Designing a minibinder for Ferredoxin-1

A lone arginine stands among acidic residues and a cysteine-bearing loop at this site on Ferredoxin-1, a bacterial electron carrier. The binder is a 94-residue miniprotein that faces it with two helices.

Target sequence: MSDEITVTFSKAGIEAPWDPECESLLDFAEEQGLTPPFSCRGGICNTCRQTLVSGEITYFEEPLDPPEEGFLLMCCSRPVTSVVIAI

Starting binder sequence: SLRRKARRTRDSIIEMLKSIKQMAEQGRPLSKAIEMLKRQVVKHVEILNGLGGPSESEKREIREIIELMREIIEEEGVRELREIRRILIDAANQ

Folding the sequences together gives this model.
């Protein structure tokens, strides 16, 4: 059984395998038809901050002001494990 | 698609510049934000090169960003933007 990473957007009721060609979780959400909030898309602001219900992410662009534990900046992150995000 | 990625990086650059201007007005250190902006500008140019260079409308958008950068340099004294602005000038002149 391959270790396929799954991204769940729990409020939207969407569950889909992560697309490794997506740069970010924000891009992935947009490809699923969601319109989550964002501004800078680059980690300078916190507008794309959301609750990370479960799982682990990594940042490919280190945020200027990292969010508290339990949250993520969607625009500059990718999942390391399957994740559940409260959107 | 590469065209959508170009629009995303364009909008990101504009929002990053607004943030940098606000940070400068507040007296906050700028060096990390400027490095982050430079990476986004390089990414934008790379995406446009993958599309065969900027279209005429994309060149106009780049020139608007160049003007915004000039204003921030003049008004806030953010001289570090000069190198990044040069990258965009070169891209618009292709």

All structures and binding effects here come from computation, not measurement. Each candidate carries one or more swaps in the binder and is compared with the reference, the best design so far.

Q: Binder Arg39, on helix 2, forms a salt bridge with target Glu61. Is the R39L candidate going to bind worse?

A: Yes, it is predicted to bind worse, and the reference stays. No reliable bound arrangement emerges. Leucine cannot pair with a carboxylate, which probably explains the loss.

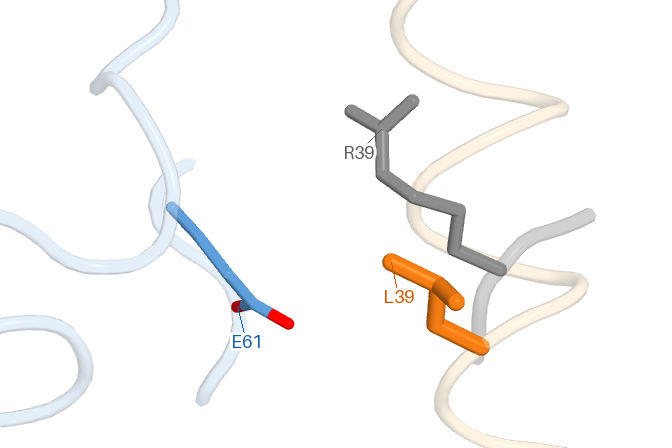
R39L beside target Glu61, with the old side chain gray, the new one orange and target residues blue. Each close-up shows one of several predicted models, with close polar atoms joined by dashes; the text follows the consensus of the predictions, so the two can differ.

Q: Binder Arg8, on helix 1, bridges to target Asp27 and Glu30 and packs against Asp27 and the like-charged Arg41. If the reference acquires R8K, which way would binding move?

A: Upward, by prediction, and this becomes the reference. Lys8 keeps both salt bridges and still lies against target Arg41, but stops packing on Asp27. Its smaller charged tip may fit more comfortably here, though the contacts do not clearly explain the gain.

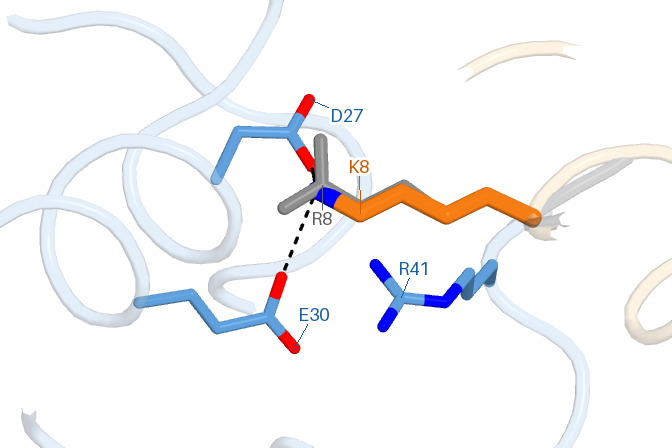
R8K with target Asp27, Glu30 and Arg41.

Q: Binder Glu15 hydrogen-bonds to target Ser39 and packs on it and Cys40. Binder Lys32 bonds to the target's Pro63 backbone and rests on Leu64, while binder Gln40 grazes target Arg41. Are E15M, K32R and Q40K together likely to strengthen binding?

A: Yes, the prediction improves, and all three carry forward. Met15 keeps the packing without the hydrogen bond. Arg32 bonds to the target's Glu62 backbone and stays on Leu64, and Lys40 gains a bond to the Arg41 backbone. Shedding an acid and adding a base may suit this acidic target, but no single swap can be credited.

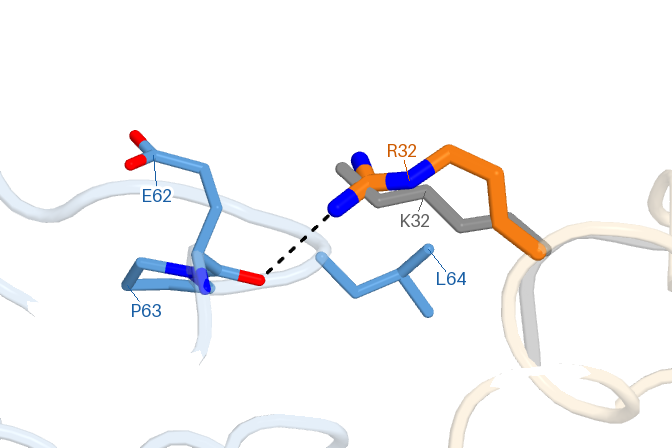
K32R with target Glu62, Pro63 and Leu64.

Q: If R39Y replaced the binder arginine that pairs with target Glu61, would the complex be more or less stable?

A: Much less stable, as modelled, with no dependable placement of the binder. Tyrosine can donate a hydrogen bond, but its rigid, neutral ring seems a poor substitute for a flexible positive side chain.

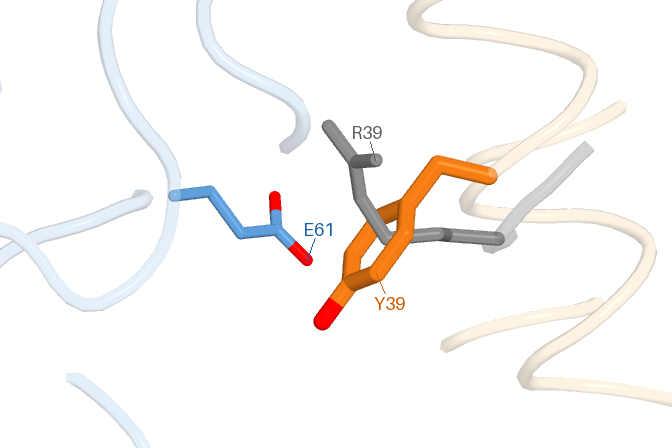
R39Y with target Glu61.

Q: Binder Ser12 hydrogen-bonds to the backbone of target Cys40, binder Ala33 packs on target Ile44, and binder Arg39 pairs with target Glu61. Is a candidate with S12G, A33V and R39N going to bind worse?

A: Yes, far worse in the prediction, which settles on no trustworthy complex. Glycine removes a hydroxyl and tends to loosen helices, valine adds branched bulk, and asparagine lacks charge. Any of these could contribute.

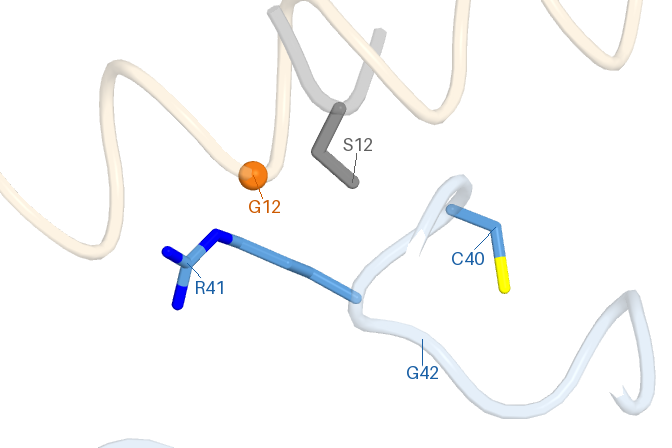
S12G with target Cys40, Arg41 and Gly42.

Q: Arg28, in a binder loop, forms a salt bridge with target Asp65. Supposing the reference takes on R28L, where would binding go?

A: Sharply downward, according to the model. Leu28 makes no lasting contact with the target. A salt bridge appears elsewhere, between binder Arg4 and target Glu31, but apparently cannot make up for the lost one.

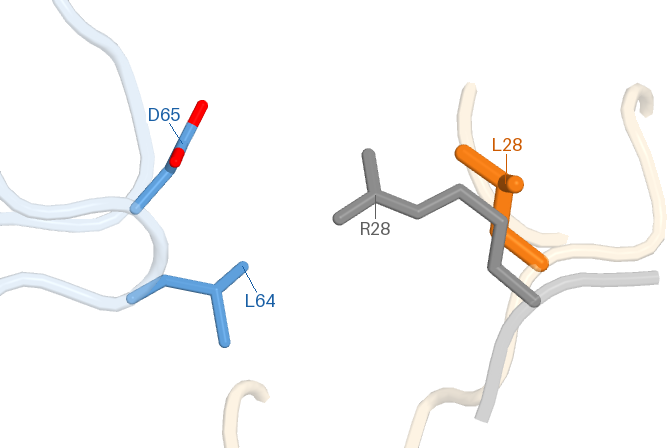
R28L with target Leu64 and Asp65.

Q: Binder Lys8 pairs with target Asp27 and Glu30 while lying against Arg41. Is K8F likely to strengthen binding?

A: No, it is expected to weaken it greatly, and the binder's position becomes uncertain. Phenylalanine removes the like-charge encounter with target Arg41, but satisfying the two acids probably matters much more.

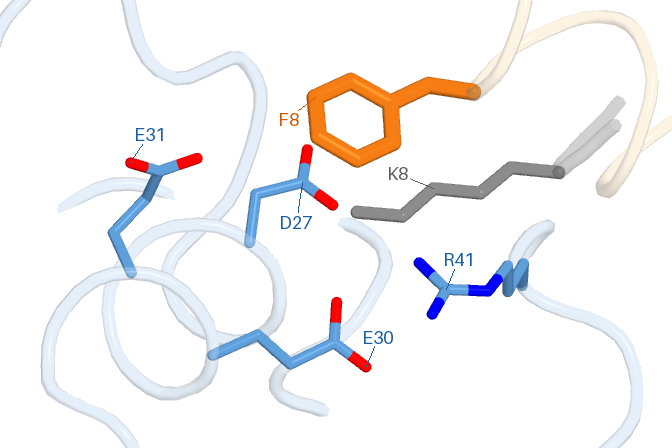
K8F with target Asp27, Glu30, Glu31 and Arg41.

Q: Binder Met36 packs on target Gly43, Ile44, Glu61 and Leu64, while binder Lys8 and Arg39 hold their salt bridges to Asp27, Glu30 and Glu61. With K8E, M36K and R39Q, would the complex be more or less stable?

A: Far less stable, the computation suggests, and no convincing binding mode is found. The swaps would set an acid against acids, put a charge in a largely nonpolar patch and neutralize the partner of target Glu61. Each is a plausible liability, but their effects cannot be separated.

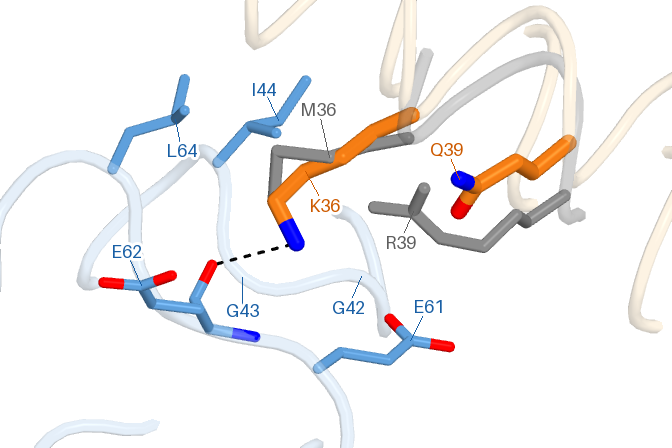
M36K and R39Q with target Gly42, Gly43, Ile44, Glu61, Glu62 and Leu64.

Q: R28A shortens the binder loop arginine that pairs with target Asp65. Is this candidate going to bind worse?

A: Yes, predicted binding falls, though less than with leucine. Ala28 also has no stable hold on the target, and binder Arg4 again pairs with target Glu31. Both results point to the value of the Asp65 bridge, but the contacts do not show why leucine costs more.

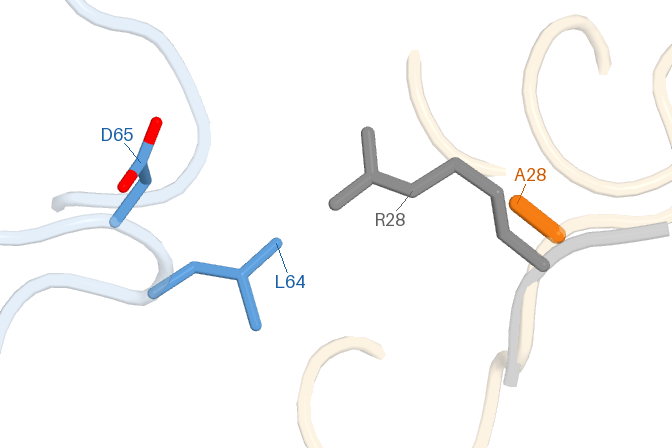
R28A with target Leu64 and Asp65.

Q: Binder Lys8 bridges to target Asp27 and Glu30, binder Arg32 bonds to the Glu62 backbone and rests on Leu64, and binder Lys40 bonds to the Arg41 backbone. If the reference acquires K8R, R32K and K40Q, which way would binding move?

A: Steeply downward, in the prediction. Arg8 keeps the salt bridges, but Lys32 retains only its packing on target Leu64, and Gln40 hardly reaches Arg41. The two lost backbone bonds may matter. This candidate is the starting design plus E15M, so Met15 alone seems unable to sustain the earlier gains.

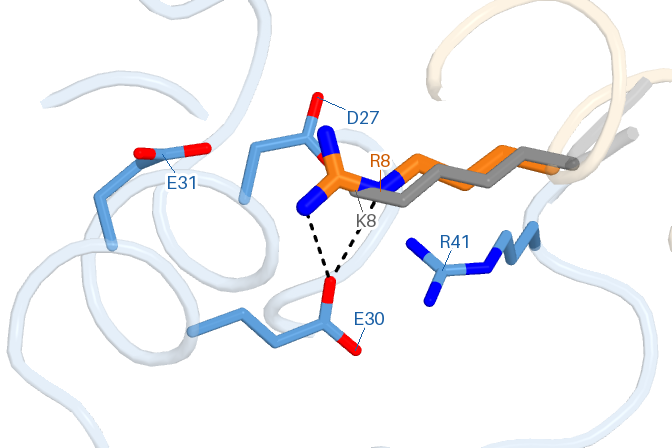
K8R with target Asp27, Glu30, Glu31 and Arg41.

Q: Binder Ala33, on helix 2, sits against target Ile44. Is A33D likely to strengthen binding?

A: No, the model has it binding far more weakly and cannot place it with confidence. Aspartate is larger than alanine and would press a charge against a hydrophobic side chain, so both size and polarity may count against it.

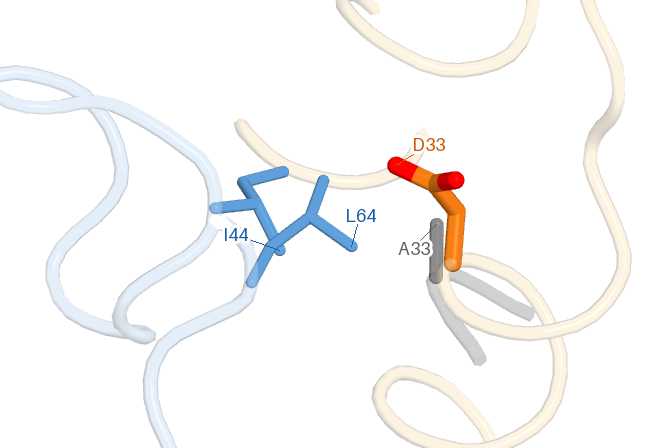
A33D with target Ile44 and Leu64.

Q: Binder Ser12, on helix 1, hydrogen-bonds to the backbone of target Cys40. If S12N went into the binder, would the complex be more or less stable?

A: Much less stable, by prediction, with no well-defined docking. Asparagine can form hydrogen bonds too, so polarity alone seems insufficient. The short reach of serine's hydroxyl probably suits this close approach to the target loop.

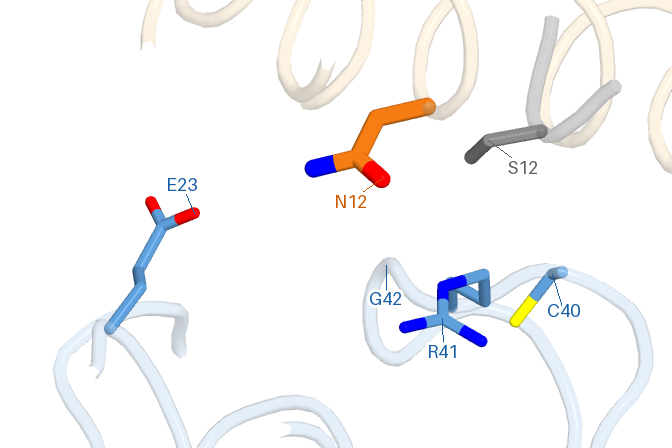
S12N with target Glu23, Cys40, Arg41 and Gly42.

Q: A33M puts a long nonpolar side chain where the binder's alanine meets target Ile44. Is this candidate going to bind worse?

A: Yes, far worse as computed, and its bound position is unresolved. Since nonpolar methionine and charged aspartate both fare badly, lack of room is the simplest inference. The earlier candidate containing Val33 fits that reading, though it carries other swaps.

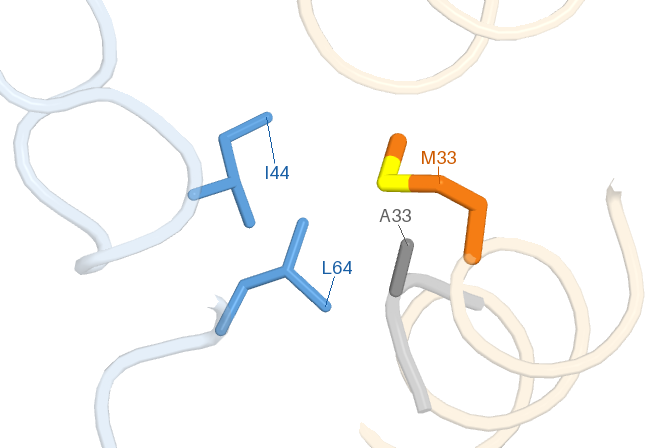
A33M with target Ile44 and Leu64.

Q: Imagine the reference with R39K, which keeps a positive charge at the binder position paired with target Glu61. Which way would binding move?

A: Downward, the prediction says. Lys39 only brushes target Glu61, and the salt bridge is gone. With leucine and tyrosine also losing ground, this position seems to need arginine's reach and broad charged tip as well as its charge.

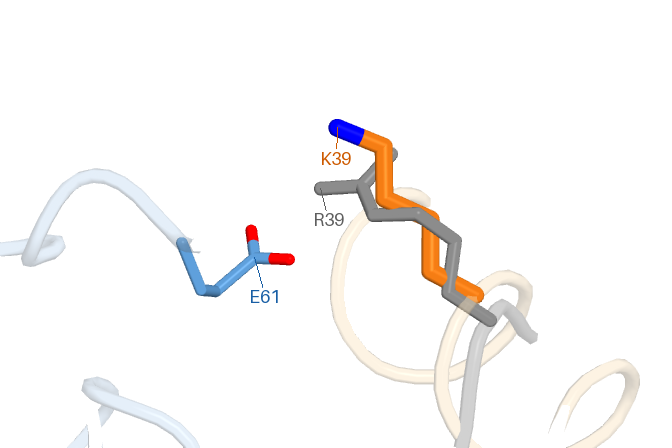
R39K with target Glu61.

Q: Binder Ser19, on helix 1, makes only glancing contact with target Ile44. Is S19W likely to strengthen binding?

A: Yes, by a large predicted margin, and this becomes the reference. Trp19 packs on target Ile44 and Cys45 and hydrogen-bonds to target Ser39. The indole probably fills space that serine leaves empty, offering both a broad nonpolar face and a hydrogen-bond donor.

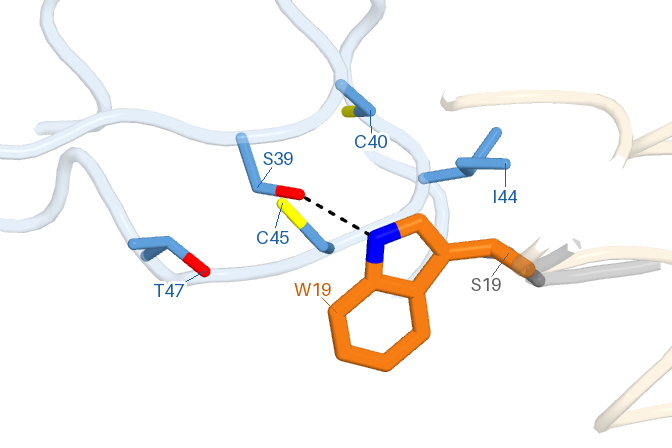
S19W with target Ser39, Cys40, Ile44, Cys45 and Thr47.

Q: Binder Trp19 touches target Ser39, Ile44 and Cys45. Binder Arg32 now bonds to the target backbone at Glu62, Pro63 and Leu64, and binder Met36 packs on Gly43, Ile44, Glu61 and Leu64. With W19N, R32K and M36L, would the complex be more or less stable?

A: Far less stable, as modelled. Asn19 and Leu36 each touch only target Ile44, and Lys32 lies on Glu62 and Leu64 without the backbone bonds. Binder Met15 picks up packing on target Cys40, but the interface thins at all three swapped positions, so they may share the blame.

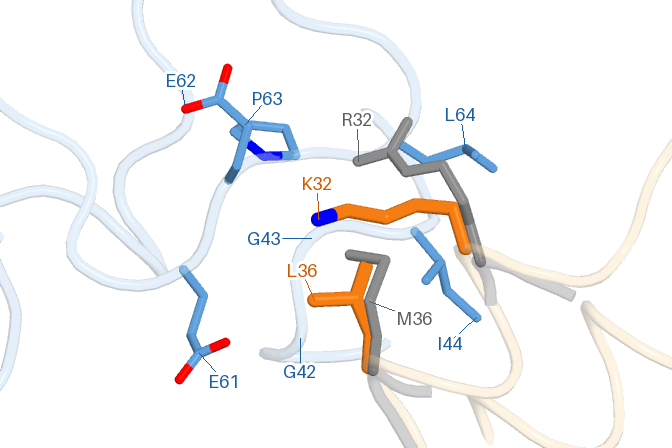
M36L and R32K with target Gly42, Gly43, Ile44, Glu61, Glu62, Pro63 and Leu64.

Q: Binder Lys40, on helix 2, hydrogen-bonds to the backbone of target Arg41. Is the K40S candidate going to bind worse?

A: Yes, it is expected to, and the reference stays. Ser40 keeps no consistent contact with the target and is probably too short to reach that backbone. This lone swap supports a contribution from Lys40.

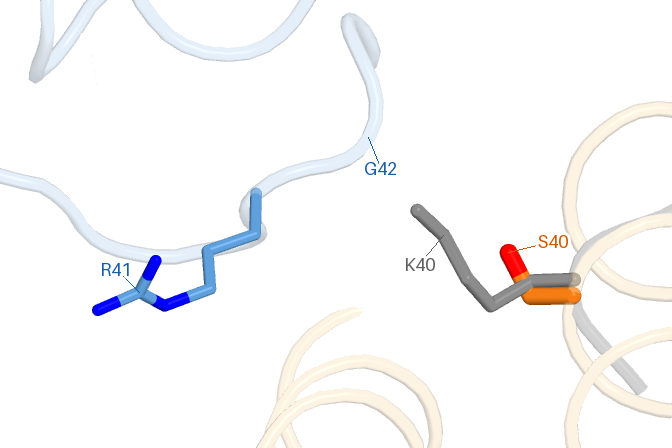
K40S with target Arg41 and Gly42.

The best design overall is the S19W candidate, which carries R8K, E15M, S19W, K32R and Q40K and is predicted to bind far better than the starting binder, with a confidently modelled interface.

Final binder sequence: SLRRKARKTRDSIIMMLKWIKQMAEQGRPLSRAIEMLKRKVVKHVEILNGLGGPSESEKREIREIIELMREIIEEEGVRELREIRRILIDAANQ

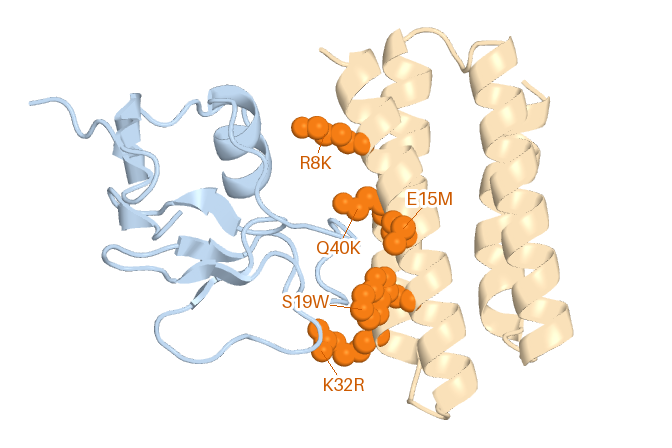
The whole final complex, with the target pale blue, the binder pale orange and side chains that differ from the start as orange spheres.

The predictions favor a nonpolar center ringed by positive side chains. At the center, binder Trp19 covers target Ile44 and Cys45 and bonds to Ser39, while binder Met16 and Met36 also enclose Ile44. Binder Met15 rests on target Ser39 and binder Met23 on Leu64. Close to the same cysteine-bearing loop, the binder does best with small residues: serine at 12 and alanine at 33.

Around the edge, the favored binder residues are lysine at 8 for target Asp27 and Glu30, arginine at 28 for Asp65, and arginine at 39 for Glu61. Binder Arg32 and Lys40 reach the target backbone, and binder Lys43 pairs with Glu23, though it is never varied. The predictions argue against removing the charges at 8, 28, 39 or 40, enlarging 12 or 33, and treating lysine and arginine as interchangeable, since position 8 prefers one and position 39 the other.